# Mutations in a minibinder against a Flavobacteriaceae PAS domain-containing protein

The target is a PAS domain-containing protein from Flavobacteriaceae.

Target sequence: MNEFFAYDNMVAKYYEKTPNRVLPLISWEFYGEHLSVLESFKEDLNTLKKITKNWNFTRDYSQEFIQEQSVIVITNPSLKIVYASQNIQKLSGYSPNEVIGNSPKIFQGEDTCAKTSAKIRSAIDSETPFEVSIVNYKKDKTPYLCQIKGFPVRDKHGKLVNYIAFEKAA

Starting binder sequence: MKEKYTVPATLTVDGKEYPVEVEFEEDDEPYPVSIVTLPGTDEEYLVMVNKKTGEVKAQVRLN

Co-folded model of the target and the binder:
């Protein structure tokens, strides 16, 4: 009865203790899949550190990104996307490369509430934070309700340099 | 929104085991990712944990 539990524990402990060793291919493949996810988050955090180097911004974006699993979208002051975290693909179906250079309006569509969209625009024009739920559309045109927290970002000289948004499915 | 939870876990570094607390939100993700600091150090790790058991499925040093 306890033999297969003991075997499972032994195998798990072995791979936890020696992740870099050459192991049976099947076990290495499962560890590699999880490691690949972690490397994706690490890559995004490293890029975010570079992008935000001169920001005067007090919100902890790593808490939003890692603990809350939010997608991060960053625009320039003209509302062109300059960065999107890799988990945008799971949320929206678009890769980061497909959204960079575009307006966030690419996610909107027929059932996107015009009043909600106008509320976002008003907050952007007044350079104030906003938090809304808005209907967005995936790459395959599937609608989803998106919770968005958006913030104007100034550099250490007070100049508006970016907008950052934290987004997740409602 | 979703509430935050913690689960105790064991982080293994250089053959030594360290108890850590892993924080995550309640959602559909079975293996959430978190940042933990190795107790008594400034070493930070990204960890992927089973949110029901605290089992660490993978880890990578962040700094």
């Amino acid at each position: 009865m306890n033999e297969f539990f003991a075997y499972d524990n032994m195998v798990a402990k072995y791979y936890e203790k020696t992740p870099n060793r050459v192991l049976p291919l099947i076990s290495w493949e499962f560890y590699g899949e999880h490691l690949s996810v972690l490397e994706s988050f690490k890559e995004d955090l490293n890029t975010l550190k570079k992008i935000t180097k001169n920001w005067n911004f007090t919100r902890d974006y790593s808490q939003e990104f890692i603990q809350e699993q939010s997608v991060i979208v960053i625009t320039n002051p003209s509302l062109k996307i300059v960065y999107a975290s890799q988990n945008i693909q799971k949320l929206s179906g678009y890769s980061p490369n497909e959204v960079i250079g575009n307006s966030p309006k690419i996610f909107q569509g027929e059932d996107t509430c015009a009043k909600t969209s106008a509320k976002i625009r008003s907050a952007i024009d007044s350079e104030t934070p906003f938090e809304v739920s808005i209907v967005n559309y995936k790459k395959d045109k599937t609608p989803y309700l998106c919770q968005i927290k958006g913030f104007p970002v100034r550099d250490k000289h007070g100049k508006l340099v970016n907008y950052i948004a934290f987004e997740k499915a409602a | 929104m979703k509430e935050k939870y913690t689960v105790p876990a064991t982080l293994t570094v250089d053959g030594k085991e360290y108890p850590v607390e892993v924080e995550f939100e309640e959602d559909d993700e079975p293996y959430p990712v978190s940042i933990v600091t190795l107790p008594g150090t400034d070493e930070e790790y990204l960890v992927m944990v089973n949110k029901k058991t605290g089992e660490v499925k993978a880890q990578v040093r962040l700094n």

All structures and mutational effects here are computed predictions rather than measurements.

1. The T12E/L46N mutant is predicted to engage the target far less strongly than the starting design, which remains the incumbent. Binder Leu46, on strand 4, nestles among target Leu38, Phe41, Lys42, Leu45 and Ile66, while Thr12 makes no steady contact. The mutant cannot be placed reliably, but polar asparagine in this largely hydrophobic patch is the likelier cause.

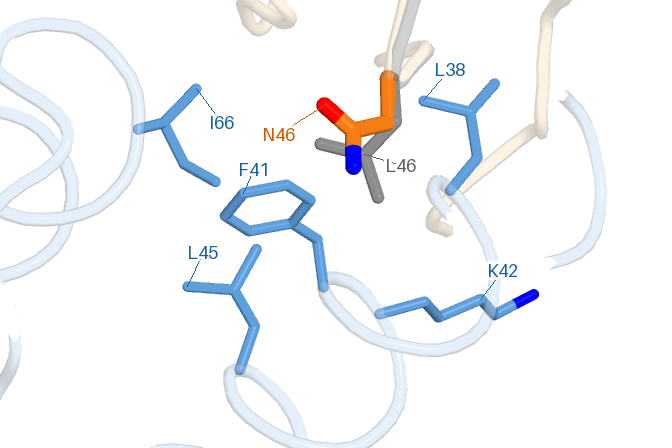
L46N overlaid on the earlier pose near target Leu38, Phe41, Lys42, Leu45 and Ile66, with the old side chain gray, the new orange and target residues blue. Dashes in these pictures mark polar contacts in a single prediction; some don't hold up in repeat predictions, and the text doesn't count them.

2. M48R/L62I versus the incumbent: the mutant is predicted to bind more weakly. Binder Met48 lies against target His34, Val37 and Leu38, and binder Leu62 against Lys42 and Leu45. Arginine brings charge to a mostly nonpolar spot, and isoleucine branches closer to the backbone than leucine. No dependable pose emerges, and either could be responsible.

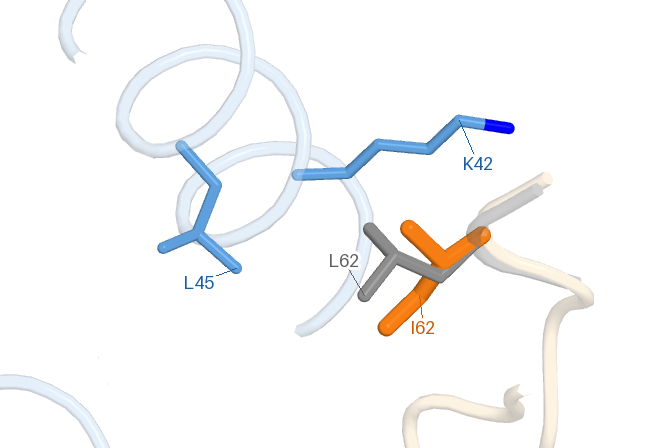
L62I overlaid on the earlier pose, with target Lys42 and Leu45.

3. The S34V/L46V mutant is expected to lose affinity. Its placement is uncertain, but in the incumbent Ser34 only grazes target Ile66 and Gln67, whereas Leu46 is central. Valine is hydrophobic but shorter than leucine, so position 46 may need reach as well as nonpolar character.

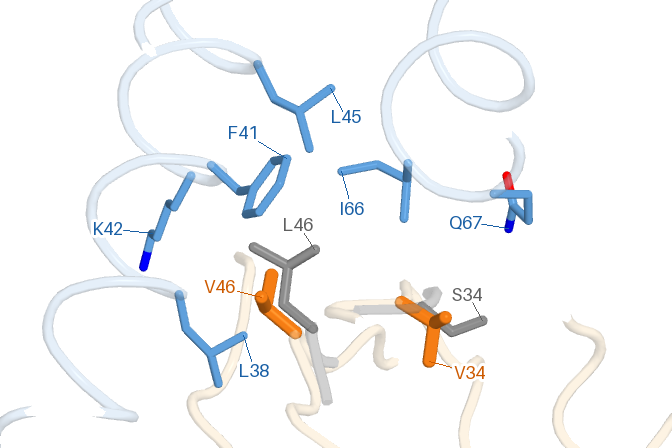
L46V and S34V overlaid on the earlier pose, with target Leu38, Phe41, Lys42, Leu45, Ile66 and Gln67.

4. The E25P mutant is modelled as engaging the target far more strongly than the incumbent, and replaces it. On binder strand 2, Glu25 sits against target Glu68, bringing negative charges together. Proline is neutral and rests against target Gln67 instead. Since proline seldom suits a strand, relief of repulsion is the most plausible explanation.

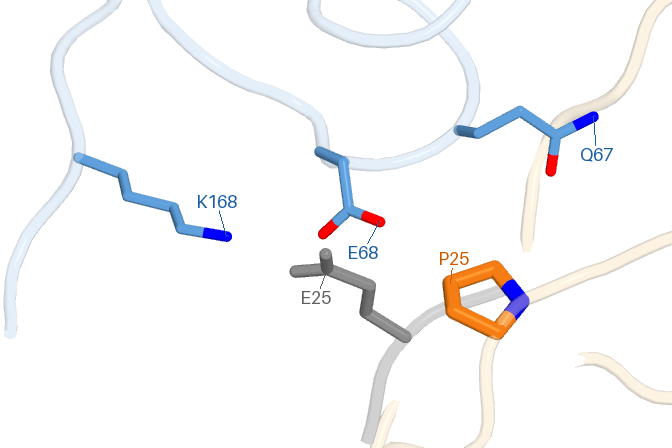
E25P with target Gln67, Glu68 and Lys168.

5. Set against the incumbent, P25L/S34T is predicted to bind more tightly, and both mutations carry forward. Binder Leu25 contacts target Glu68, where proline touched Gln67. Ser34 in the incumbent hydrogen-bonds to target Gln67, but threonine only brushes that residue and Ile66. Leucine may help by staying neutral while restoring the backbone NH that proline lacks, though this pair cannot assign credit.

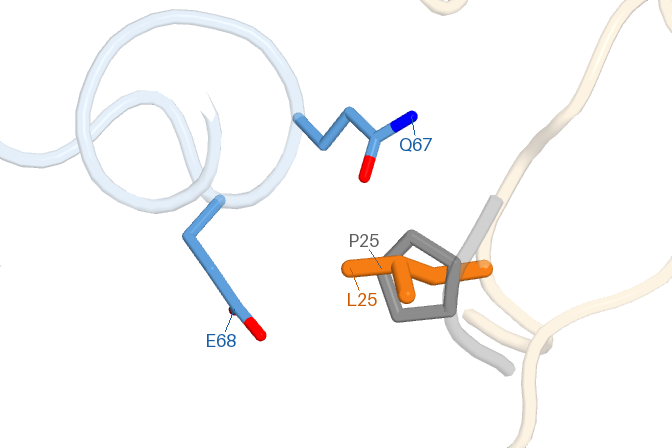
P25L with target Gln67 and Glu68.

6. The T34I/K57P mutant is expected to lose a great deal of affinity. The binder shifts: its residue 57 leaves target His34 for Tyr14, its Ala58 loses target Tyr31 and Leu38, and its own Tyr31 meets target Phe30. Binder position 34 stays marginal. Proline may distort strand 5, although isoleucine could contribute too.

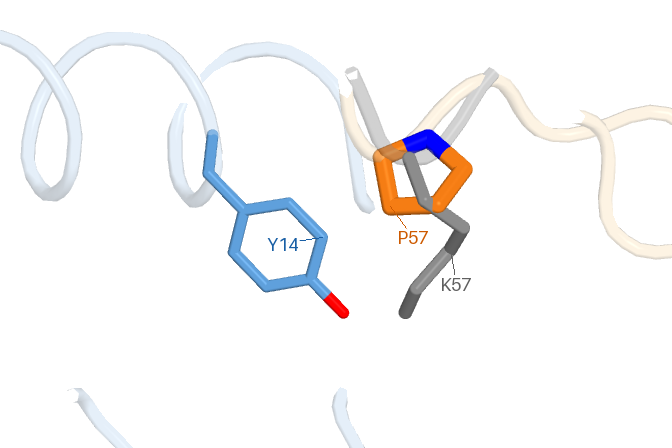
K57P with target Tyr14, the old binder overlaid on the new pose.

7. The L25Y/T34Y mutant engages the target far less strongly than the incumbent in the prediction. Binder Tyr25 has no steady partner to replace target Glu68, and Tyr34 merely skims Ile66 and Gln67. The pose moves, bringing binder Tyr31 onto target His34. The bulky rings may fit poorly along this edge.

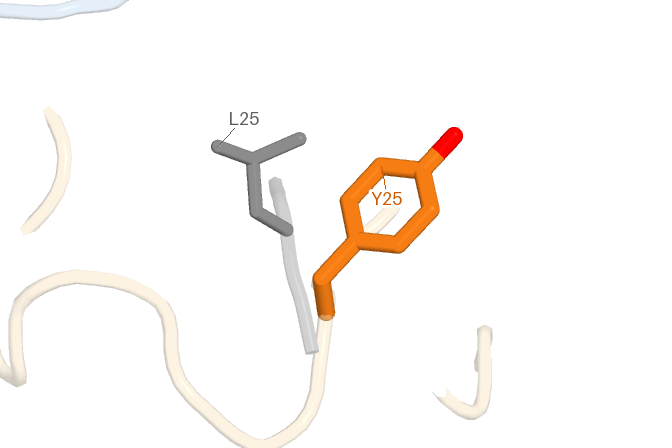
L25Y, the old binder overlaid on the new pose, with no target residue near enough to draw.

8. V33P versus the incumbent: predicted binding is weaker. Binder Val33, on strand 3, touches target Leu38, Phe41 and Ile66; proline keeps only Phe41 and adds Gln69. Binder Leu25 also loses target Glu68, and Leu46 loses target Leu45. Valine favors strands, so proline probably disturbs both backbone and packing.

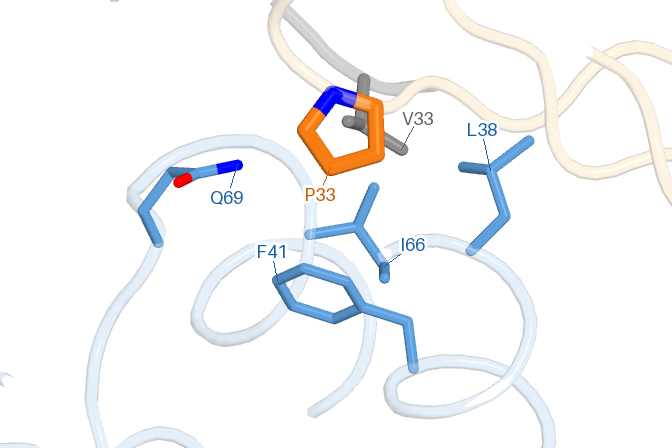
V33P with target Leu38, Phe41, Ile66 and Gln69.

9. The V47I/V60L mutant is predicted to suffer a large loss of affinity. Binder Val60 fits against target Leu38 and Lys42, while Val47 scarcely reaches Leu38. Each mutation adds just one carbon, yet no reliable pose results. Crowding at position 60 is a reasonable guess, but neither change is tested alone.

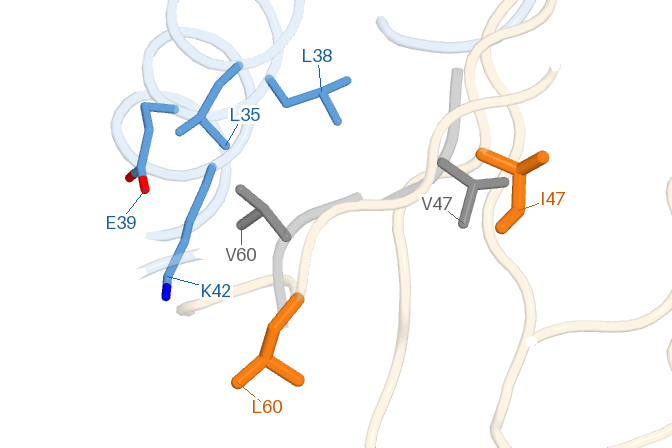
V60L and V47I overlaid on the earlier pose, with target Leu35, Leu38, Glu39 and Lys42.

10. The M48Q mutant is computed to engage the target far less strongly than the incumbent. Glutamine retains target His34 and Leu38 and even hydrogen-bonds to His34, but gives up Val37. Binder Val33 and Leu46 lose target Ile66, while binder Tyr31 gains His34. A hydrogen bond apparently cannot repay the cost of replacing methionine's nonpolar surface with an amide that prefers water.

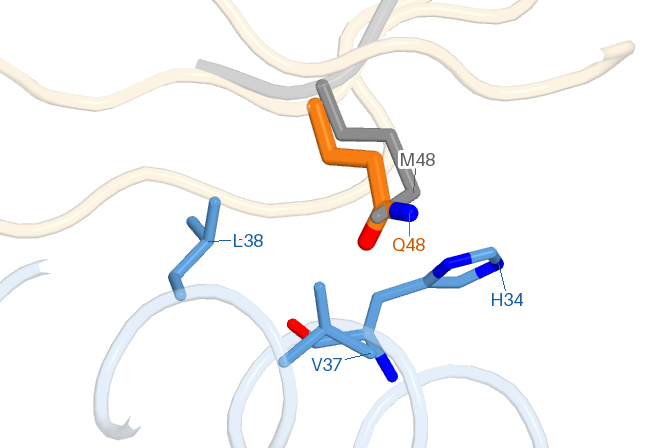
M48Q with target His34, Val37 and Leu38.

11. Compared with the incumbent, V13F/K57L is expected to bind more weakly. Binder position 13 has no steady contact either way, and Leu57 leans on target His34 as lysine does. Binder Ala58 loses target Tyr31, but the contacts do not clearly explain the decline.

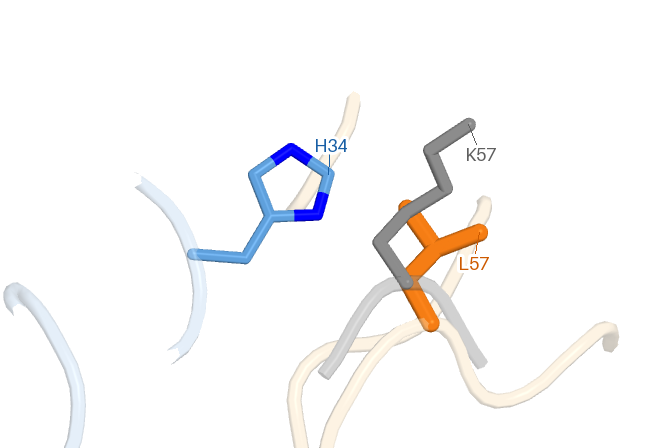
K57L with target His34.

12. The D14Y/V47L mutant is predicted to lose affinity. Binder loop position 14 still lacks a steady partner, and position 47 still just grazes target Leu38. Nevertheless the binder moves, and its Leu46 loses target Leu45 and Ile66. The effect seems indirect, perhaps from enlarging Leu46's neighbor.

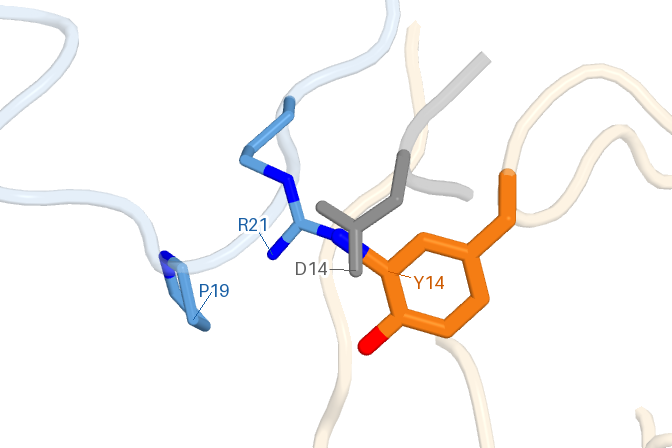
D14Y with target Pro19 and Arg21.

13. The D14M/V60E mutant is modelled as engaging the target far less strongly than the incumbent. Binder Met14 makes no steady contact. Glu60 keeps valine's partners and forms a salt bridge with target Lys42, but also approaches negatively charged Glu39. Binder Leu46 loses target Ile66, and Ala58 loses target Tyr31. Repulsion, plus charge against target Leu38, probably outweighs the bridge.

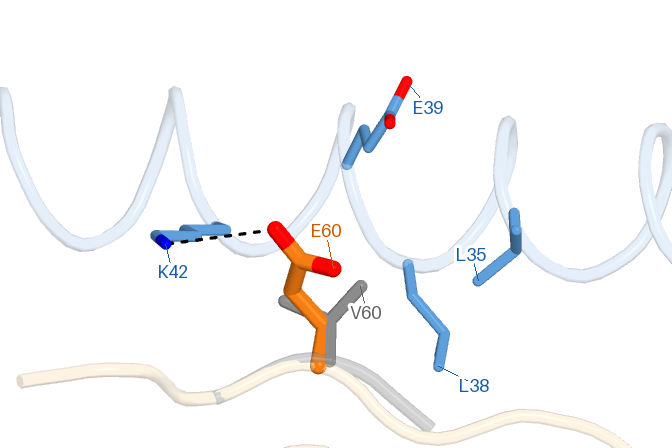
V60E with target Leu35, Leu38, Glu39 and Lys42.

14. T34Y versus the incumbent: the mutant is predicted to bind more weakly. Threonine brushes target Ile66 and Gln67, tyrosine only Ile66. The pose shifts, separating binder Leu25 from target Glu68, though also parting the like charges of binder Lys2 and target Lys168. The larger loss in mutant 7 suggests that L25Y does additional harm there.

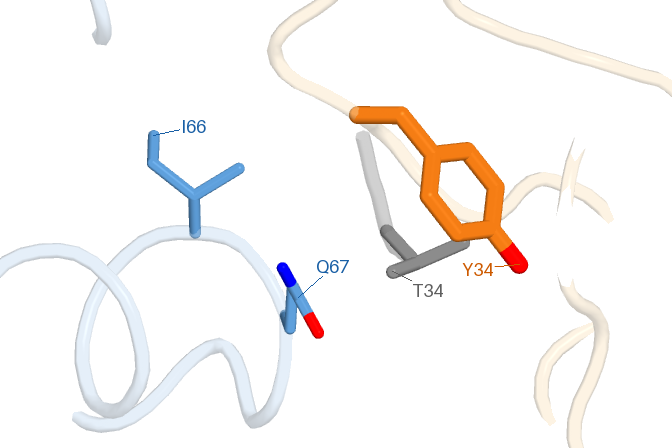
T34Y with target Ile66 and Gln67.

15. The Y31I/T34S mutant is expected to gain affinity, and becomes the incumbent. Binder Tyr31, in a loop, has no steady contact, whereas isoleucine settles against target Val37 and Phe41 and makes a backbone hydrogen bond to Gln69. Binder Val33 loses target Ile66, and Leu46 loses target Leu45. Restored Ser34 remains peripheral, so extended hydrophobic coverage is the likelier benefit, although the mutations are not separated.

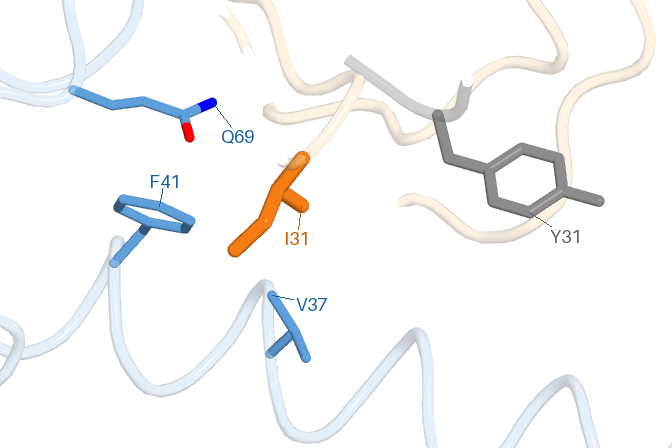
Y31I with target Val37, Phe41 and Gln69, the old binder overlaid on the new pose.

16. The L25P mutant is predicted to engage the target less strongly than the incumbent. Binder Leu25 now lies against target Gln67 and Glu68, whereas proline hardly reaches Gln67. The Val33 and Leu46 contacts lost in mutant 15 return, but binder Ile31 loses its hydrogen bond to target Gln69. This isolates leucine's advantage over proline and supports the reading of mutant 5.

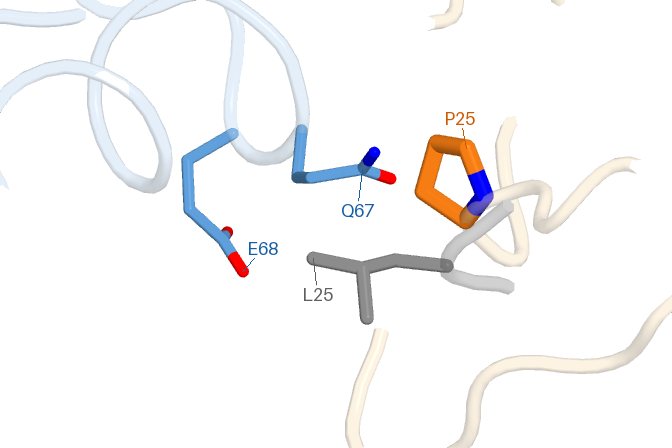
L25P with target Gln67 and Glu68.

17. Against the incumbent, K4H/L62G is predicted to bind far more weakly. Binder Lys4 only skims target Gln63 and Gln67, while Leu62 covers Lys42 and Leu45. The mutant has no trustworthy pose. Glycine removes the side chain and loosens the backbone, making L62G the more probable cause.

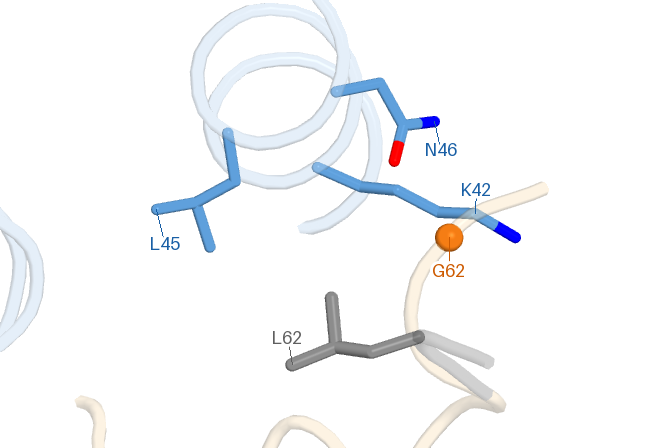
L62G overlaid on the earlier pose, with target Lys42, Leu45 and Asn46.

The best design overall is mutant 15, which differs from the start by E25L and Y31I. It is predicted to bind far more strongly than the start, with a confidently modelled interface.

Final binder sequence: MKEKYTVPATLTVDGKEYPVEVEFLEDDEPIPVSIVTLPGTDEEYLVMVNKKTGEVKAQVRLN

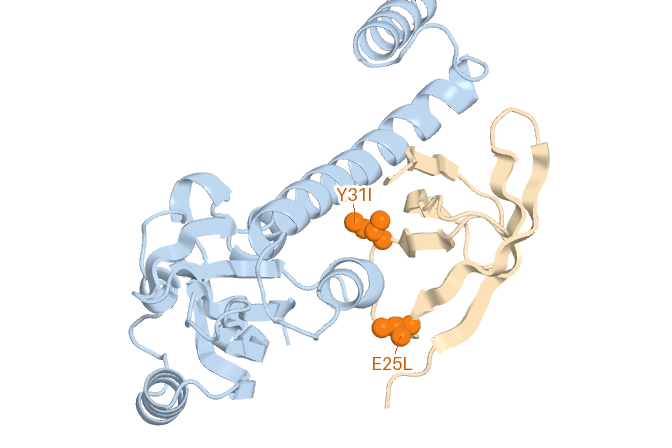
The final complex, with the target pale blue, the binder pale orange and the side chains that differ from the start as orange spheres.

The predictions favor a hydrophobic sheet face laid across the target's helices, around Val37, Leu38, Phe41, Leu45 and Ile66. On the binder, that means Val33, Leu46, Met48, Val60 and Leu62, extended by Ile31, although the evidence at 31, 46, 60 and 62 comes from paired mutations. Binder Ile35, Ala58 and Arg61, whose backbone hydrogen-bonds to target Lys42, also make contact but are never varied.

At the edges, the predictions favor neutral, medium-sized leucine at binder position 25 beside target Glu68, small serine or threonine at 34, and retaining Lys57 against target His34. They disfavor glutamate at binder positions 25 and 60, where it meets target acids, polar replacements at 46 and 48, tyrosine at 25 or 34, proline at 33 and probably 57, and probably glycine at 62. In these models, a new hydrogen bond or salt bridge does not make up for disturbing well-fitted hydrophobic packing.